The target is the sulfur relay protein TusB/DsrH from Halieaceae.

Target sequence: MLLHTLNAGSSTDSFRDCLRSSQSGDAIVLLGDGVYCALANSAARQALDDCPARLLALASDVFAAGIADRVGDVALIDMDAFVALSEFYPRQLAWY

Starting binder, a nanobody (VHH), numbered sequentially along the chain: EVQLVESGGGLVQAGGSLRLSCVASGIDLEDVSVAWYRQPPGNERDWVATIFMEFTSPADSVKGRFTVSRDNAKNTLYLQMNSLEPEDTATYYCWDSFNRIWGQGTLVTVSS

Predicted structure:
Amino acid sequence: MLLHTLNAGSSTDSFRDCLRSSQSGDAIVLLGDGVYCALANSAARQALDDCPARLLALASDVFAAGIADRVGDVALIDMDAFVALSEFYPRQLAWY
Amino acid sequence: EVQLVESGGGLVQAGGSLRLSCVASGIDLEDVSVAWYRQPPGNERDWVATIFMEFTSPADSVKGRFTVSRDNAKNTLYLQMNSLEPEDTATYYCWDSFNRIWGQGTLVTVSS
């Protein structure tokens, strides 16, 4: 099972490749520029919601981007939980 | 059918404590990311805390005062609220981000 970290916008090859690589049991954590992919009612968000991987976003990056009120119902985690999650998953892919 | 039912809201004085419950049916809360949100009167819903697997994430505004937990045997999510302030007055909702299901909400009123 893989932990994906997505630090790229929805128009990038990294976004497309991340979604294509995701499988059931994987998690995708949006961070950095990737948090914009969580914007409610966007094509990017629809694609992520259709993925078999669980979708999460780093709360600090969502708030720093000023979009907390526009990502709606995406699951937010803090940095401590992200670090613990990264220790839980034995394999990880960083997409940027 | 997936359902989330909140309870435990009420009127409490500032400095007090309250525990909210969210009972789930149709899903196992252990398998999904679940969160508490709150909607103050006349405002948007604000994130309060998330639990995913064994990991918990409180929002900065409630860190140290609120604790989210899950009882897997009862399929119930809890929010323990301590040191309540009038600003905590809101309708509190539980949310399953995987199935995109909201509960009906439970009102918490904190008086000074």

All structures and binding outcomes here are computational predictions, and none has been measured.

## Trial 1: D31T

D31T, in the binder's CDR1, is predicted to leave binding essentially unchanged. Asp31 hydrogen-bonds to the target's Arg54 through its own backbone, and Thr31 does the same. A main-chain bond can survive a side-chain swap, which probably explains the tolerance. The starting design remains the best design so far.

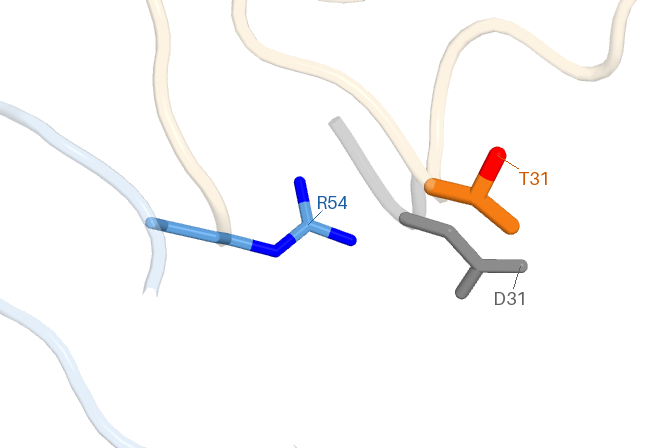
D31T beside the target's Arg54, with the old side chain in gray, the new one in orange and target residues in blue. Only one of the repeated predictions is pictured each time, with dashes for its possible hydrogen bonds; the text counts only contacts that most of the models share.

## Trial 2: F55K/S57D

The CDR2 pair F55K/S57D is predicted to impair binding severely. Originally, Phe55 lies against the target's helical residues Ala81, Ala84, Leu85 and Phe88. Ser57 rests on the target's Ile77 and Asp78 and hydrogen-bonds to both the backbone and side chain of Asp78. The variant cannot be placed reliably. Lysine on a nonpolar patch and aspartate beside another aspartate are both plausible causes.

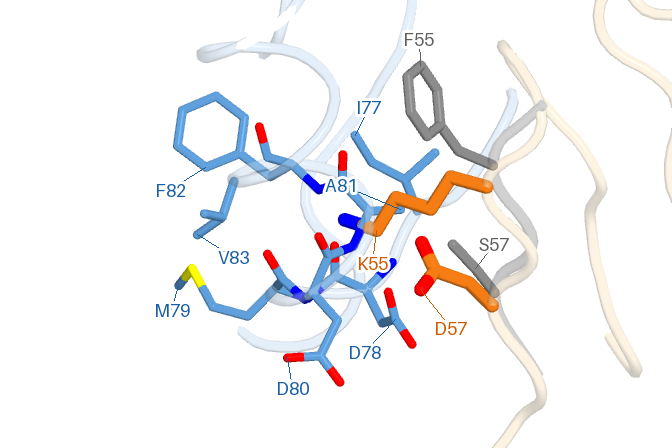
F55K/S57D laid onto the earlier design's pose, with target residues Ile77 through Val83.

## Trial 3: W95K

With W95K in CDR3, binding is predicted to be impaired. Trp95 leans on the target's Asp73 and hydrogen-bonds to its backbone. Lys95 trades that bond for a salt bridge, while the binder's Ser97 and Arg100 gain contacts with Asp73. These contacts do not explain the setback, but they show that pairing opposite charges need not help.

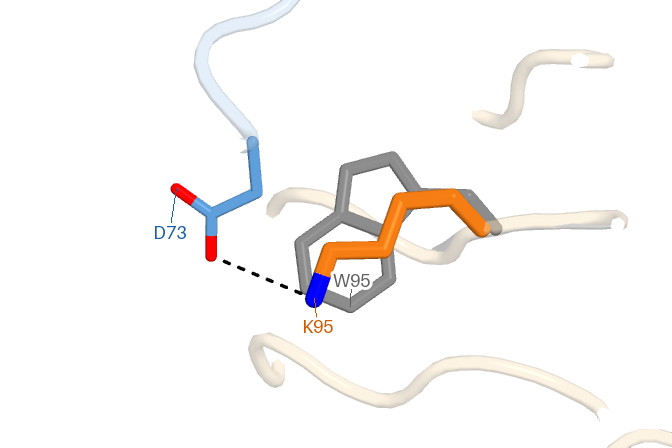
W95K next to the target's Asp73.

## Trial 4: D31I/V32I

D31I/V32I is predicted to make little difference to binding. Ile31 keeps the backbone hydrogen bond to the target's Arg54, and Ile32 only grazes that arginine, as Val32 does. The extra hydrocarbon finds no new partner, and the change is not kept.

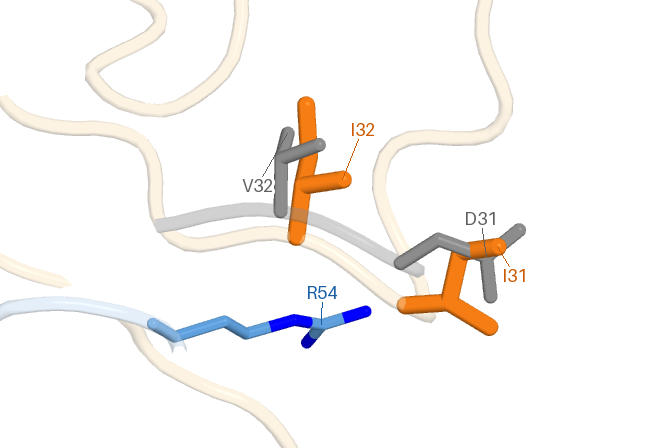
D31I/V32I near the target's Arg54.

## Trial 5: W95Y/R100H

Together, the CDR3 changes W95Y/R100H are predicted to improve binding. Tyr95 still lies against the target's Asp73 but hydrogen-bonds to its side chain, where Trp95 uses its backbone. Arg100 forms salt bridges with the target's Asp49 and Asp73, yet also sits near its positive Arg45. The shorter, mostly neutral His100 only brushes the two aspartates.

Relief of repulsion or the new hydrogen bond may outweigh the lost bridges, though neither change can take the credit alone. This becomes the best design so far.

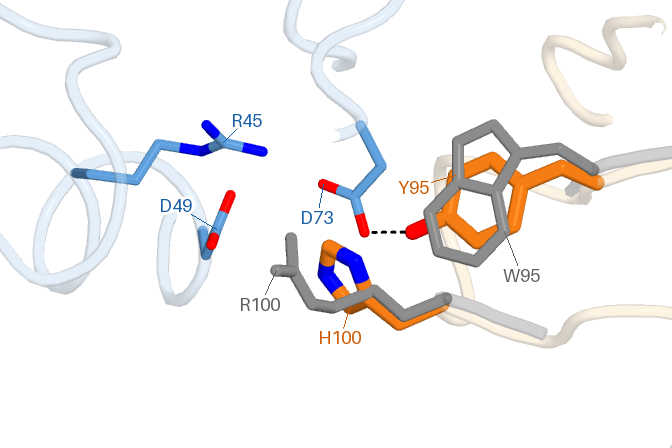
W95Y/R100H with the target's Arg45, Asp49 and Asp73.

## Trial 6: F52Y

Adding F52Y in CDR2 is predicted to improve binding. Phe52 contacts the target's strand residues Arg54 and Leu56 and its helical Leu85. Tyr52 keeps both leucines but no longer presses on Arg54. The ring thus preserves the hydrophobic contact, but the hydroxyl shows no new bond, so the reason for the gain is unclear. Tyr52 joins Tyr95 and His100 in the best design so far.

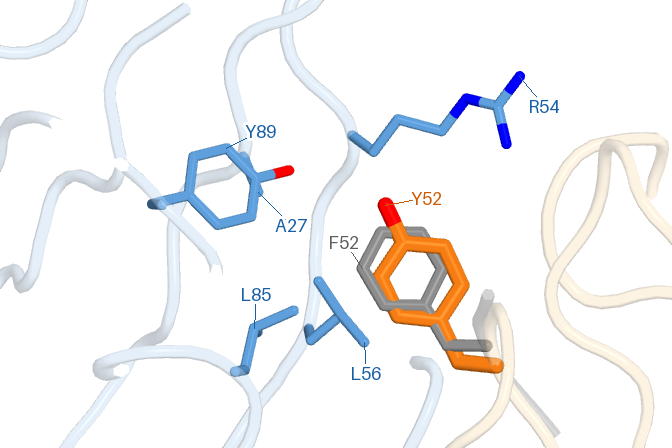
F52Y among the target's Ala27, Arg54, Leu56, Leu85 and Tyr89.

## Trial 7: S57M

S57M is predicted to impair binding sharply. Ser57 fits against the target's Ile77 and Asp78 and makes two hydrogen bonds to the latter, whereas the methionine variant has no dependable bound position. Methionine is longer and lacks a hydroxyl, so crowding and lost bonding could both contribute.

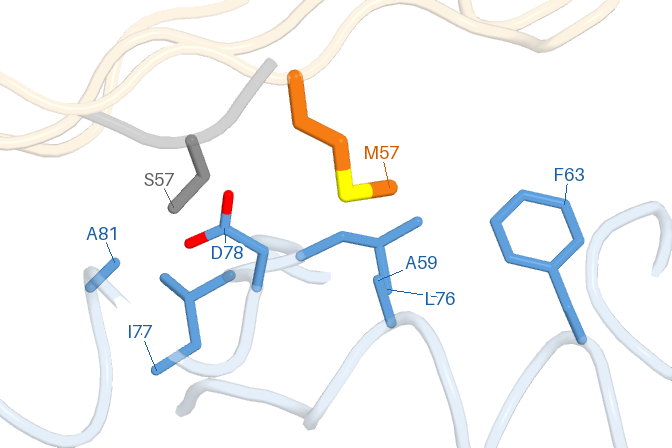
S57M with the target's Ile77, Asp78 and nearby residues.

## Trial 8: S57G

For S57G, the prediction is greatly impaired binding. Ser57's contacts with the target's Ile77 and Asp78 give way to an uncertain complex. Glycine cannot crowd anything, so excess bulk is not the whole story at this position. The hydroxyl itself probably matters, although glycine may also loosen the loop.

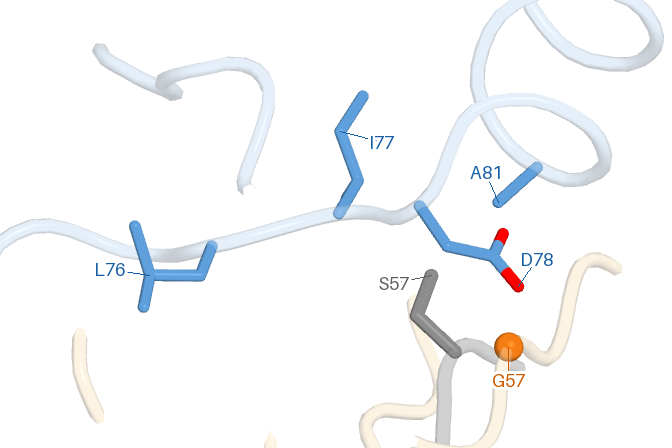
S57G beside the target's Leu76, Ile77, Asp78 and Ala81.

## Trial 9: Y95S

Y95S is predicted to improve binding. Tyr95 lies against the target's Asp73 and hydrogen-bonds to it, while Ser95 hardly reaches it. In exchange, the binder's His100 and framework Trp102 now settle against Asp73. Removing the ring seems to let these neighbours approach, so a residue can help by taking less room. The best design so far now carries Tyr52, Ser95 and His100.

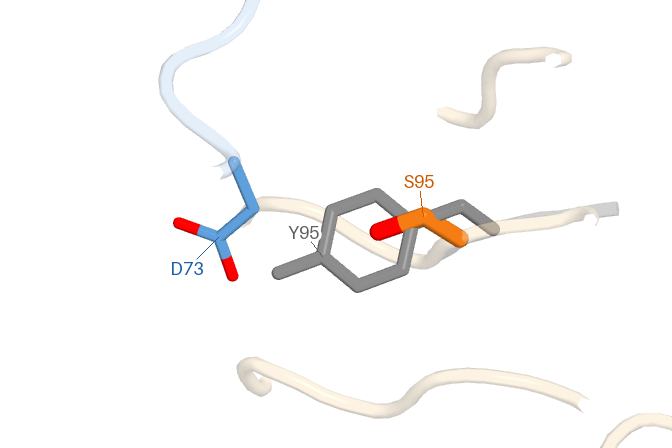
Y95S near the target's Asp73.

## Trial 10: P58L/S97F

A large impairment of binding is predicted for P58L/S97F. Pro58 in CDR2 only skims the target's Asp78, and Ser97 in CDR3 sits against the target's Ala75. The variant has no trustworthy placement. Phenylalanine may be too big for serine's space, or losing the rigid proline may unsettle the binder's neighbouring Ser57.

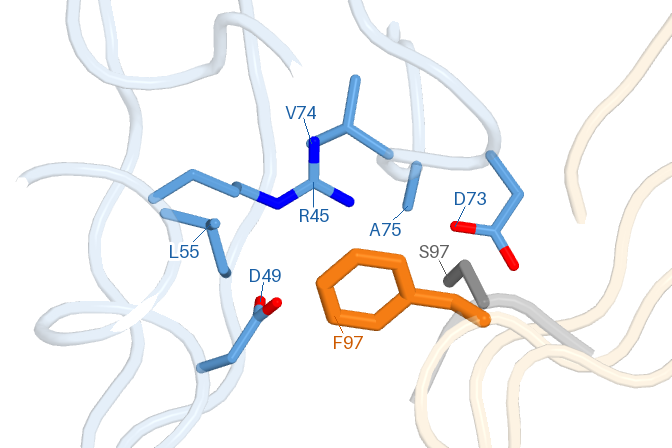
S97F with the target's Asp73, Val74, Ala75 and nearby residues.

## Trial 11: S95F/D96N

S95F/D96N, in CDR3, is predicted to impair binding markedly. Ser95 and Asp96 each touch the target's Asp73 only lightly. Phe95 presses against it, and Asn96 has no steady partner. The binder's Trp102 loses Asp73, although its Tyr52 gains the target's Arg54. This fits the idea that a ring at 95 obstructs its neighbours, but D96N may share the responsibility.

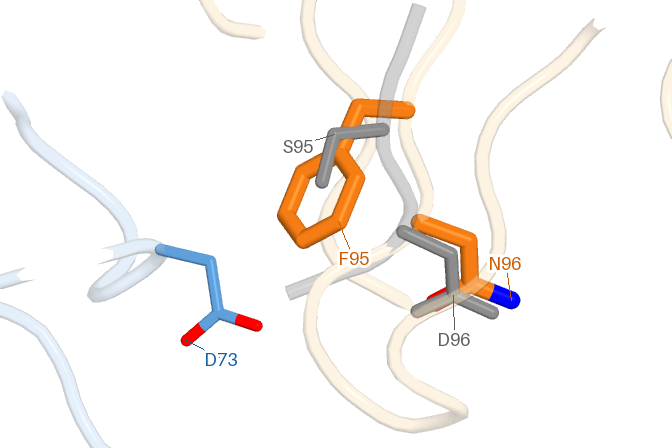
S95F/D96N beside the target's Asp73.

## Trial 12: S57N

Binding is predicted to be strongly impaired by S57N. The binder adopts a different pose, in which Asn57 leaves the target's Ile77 and Asp78 and merely brushes its Ala68, Asp69 and Gly72. Asparagine can form hydrogen bonds, so polarity alone appears insufficient. The site probably needs serine's particular reach and geometry.

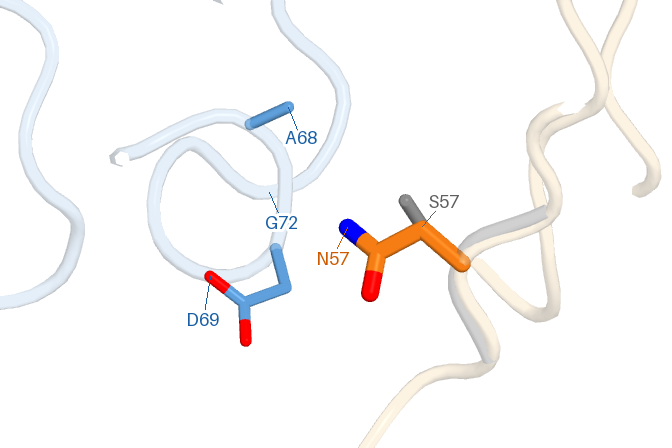
S57N with the old binder laid onto the new pose, near the target's Ala68, Asp69 and Gly72.

## Trial 13: Y52R

Y52R is predicted to impair binding substantially. Tyr52 covers the target's Leu56 and Leu85, but with arginine the complex cannot be modelled with confidence. A flexible, charged chain is likely a poor cover for two leucines, and the target's nearby Arg54 may repel it.

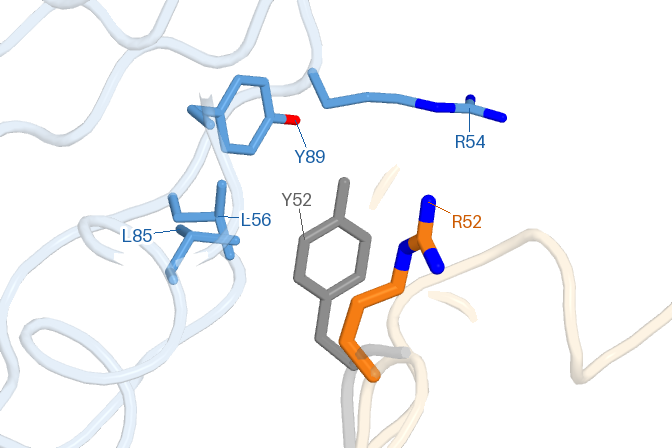
Y52R laid onto the earlier design's pose, with the target's Arg54, Leu56, Leu85 and Tyr89.

## Trial 14: S33R/Y52W

Combining S33R in CDR1 with Y52W gives a prediction of heavily impaired binding. Beforehand, Ser33 just reaches the target's Ala75, and Tyr52 lies on the target's Leu56 and Leu85. Afterwards, no reliable arrangement emerges. Both replacements are larger and could overfill the interface, but their effects cannot be separated.

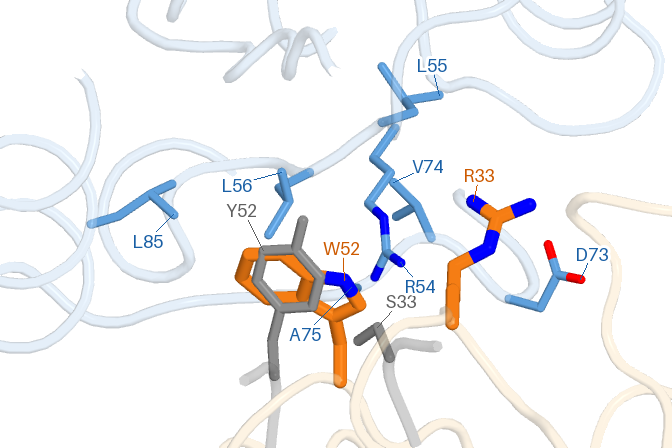
S33R/Y52W with the target's Arg54, Leu56, Ala75, Leu85 and nearby residues.

## Trial 15: F98Y

Binding is predicted to hold steady with F98Y in CDR3. Either ring lies against the target's Arg54, and the added hydroxyl shows no bond of its own. Elsewhere, the binder's Tyr37 gains a hydrogen bond to the target's Val74 backbone, and its Tyr52 and Ser97 gain contacts with Arg54 and Asp73, respectively. These additions bring no clear benefit, so Phe98 stays.

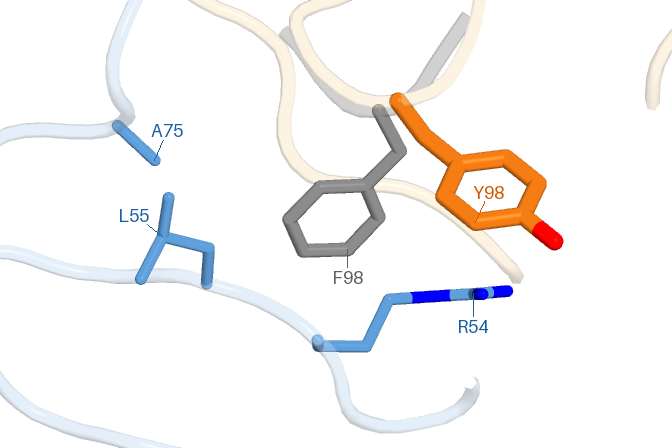
F98Y beside the target's Arg54, Leu55 and Ala75.

## Trial 16: S33T/S57T

S33T/S57T is predicted to impair binding considerably. Thr33 meets the target's Ala75 more fully than Ser33 does, while the binder's Ser97 shifts from Ala75 to Asp73. The binder's Tyr52 gains the target's Arg54 and a hydrogen bond to its Tyr89.

Thr57 keeps serine's contacts with the target's Ile77 and Asp78, including the bond to the Asp78 backbone, but loses the bond to the carboxylate. Its methyl group may misalign the hydroxyl. That would fit the other results at 57, although S33T could also contribute.

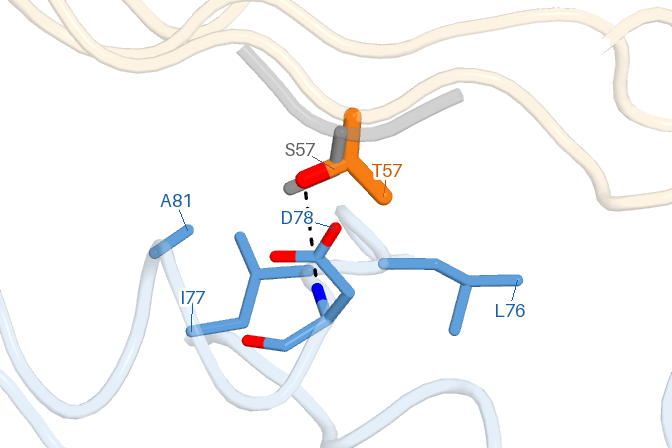
S57T with the target's Leu76, Ile77, Asp78 and Ala81.

## Trial 17: Y52L/M53I

The CDR2 changes Y52L/M53I are predicted to impair binding. Leu52 retains tyrosine's contacts with the target's Leu56 and Leu85 and adds Arg54, while Ile53 meets the target's Phe88 as Met53 does. Several contacts appear elsewhere, but the binder's Phe98 loses Arg54. A flat ring at 52 or flexible methionine at 53 may fit better than branched chains, though the contacts do not settle this.

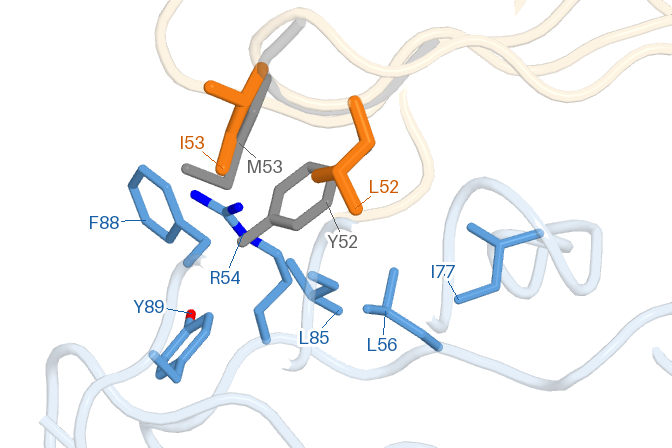
Y52L/M53I with the target's Arg54, Leu56, Leu85, Phe88 and nearby residues.

## Trial 18: F55Y/S95Y

With F55Y/S95Y, impaired binding is predicted. Tyr55 covers the target's Ala81, Ala84 and Leu85 just as Phe55 does. Unlike Ser95, Tyr95 rests on and hydrogen-bonds to the target's Asp73, but the binder's His100 loses its close contact there. Reversing trial 9 could account for the decline, so the effect of Tyr55 remains uncertain.

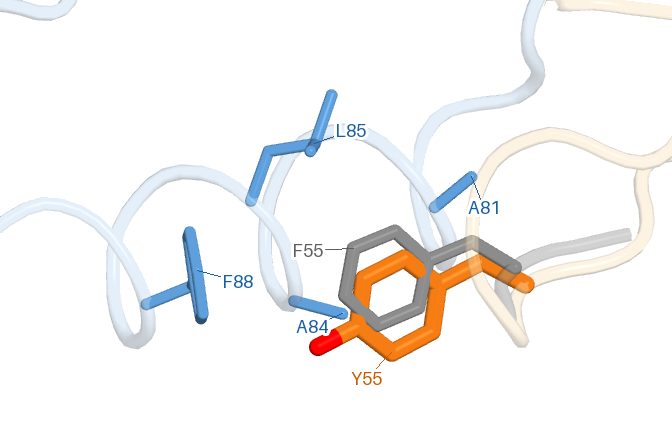
F55Y against the target's Ala81, Ala84, Leu85 and Phe88.

## Trial 19: T50N

T50N in CDR2 is predicted to leave binding about the same. Asn50 preserves Thr50's hydrogen bond to the target's Leu76 backbone and adds contact with that leucine, while the binder's Ser97 gains a bond to the target's Asp73 backbone. Either polar side chain seems able to serve here, and Thr50 is retained.

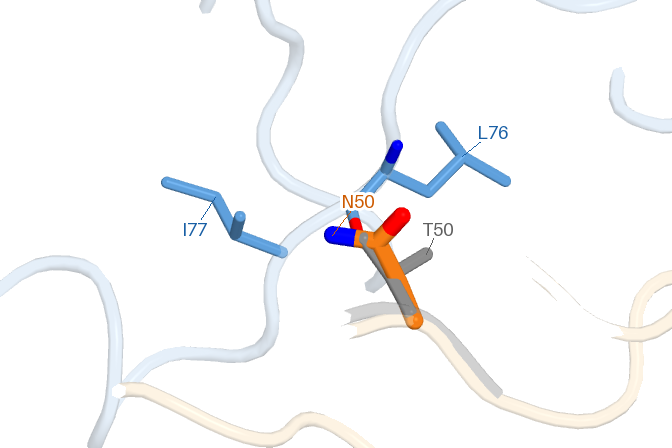
T50N beside the target's Leu76 and Ile77.

## The final design

The best design overall comes from trial 9. It carries F52Y/W95S/R100H relative to the start and is predicted to bind far better, with a confidently modelled interface.

Final sequence: EVQLVESGGGLVQAGGSLRLSCVASGIDLEDVSVAWYRQPPGNERDWVATIYMEFTSPADSVKGRFTVSRDNAKNTLYLQMNSLEPEDTATYYCSDSFNHIWGQGTLVTVSS

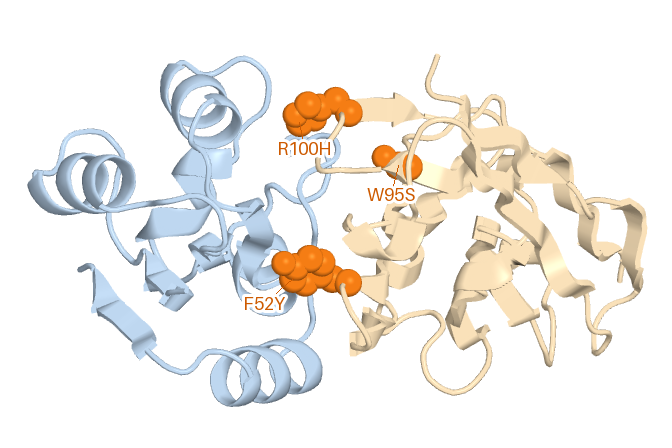
The whole final complex, with the target in pale blue, the binder in pale orange and side chains that differ from the start as orange spheres.

## What this target wants from a binder

The predictions favor a hydrophobic CDR2 face: Tyr52 on the target's Leu56 and Leu85, Met53 on its Phe88, and Phe55 on its Ala81, Ala84 and Leu85. Framework Trp47, never varied, covers the target's Ala59, Phe63 and Leu76. Tyrosine fares best among the residues tried at 52.

They also favor precise polar contacts along the target's loop. Ser57 bonds twice to the target's Asp78, and every variant replacing it fares far worse. Binder position 50 accepts threonine or asparagine for its bond to the target's Leu76 backbone.

Around the target's Asp73, the preferred arrangement is a small Ser95, with His100 hydrogen-bonding to the aspartate and Trp102 resting against it. The target's Arg54 accepts phenylalanine or tyrosine at binder position 98, along with a backbone bond from position 31, whose side chain seems to matter little.

The predictions argue against replacing Ser57, putting arginine at 52, or placing lysine or a ring at 95. Paired changes suggest, less firmly, avoiding charge at 55 and bulk at 33 or 97. An added contact or salt bridge is not in itself a reason to expect stronger binding.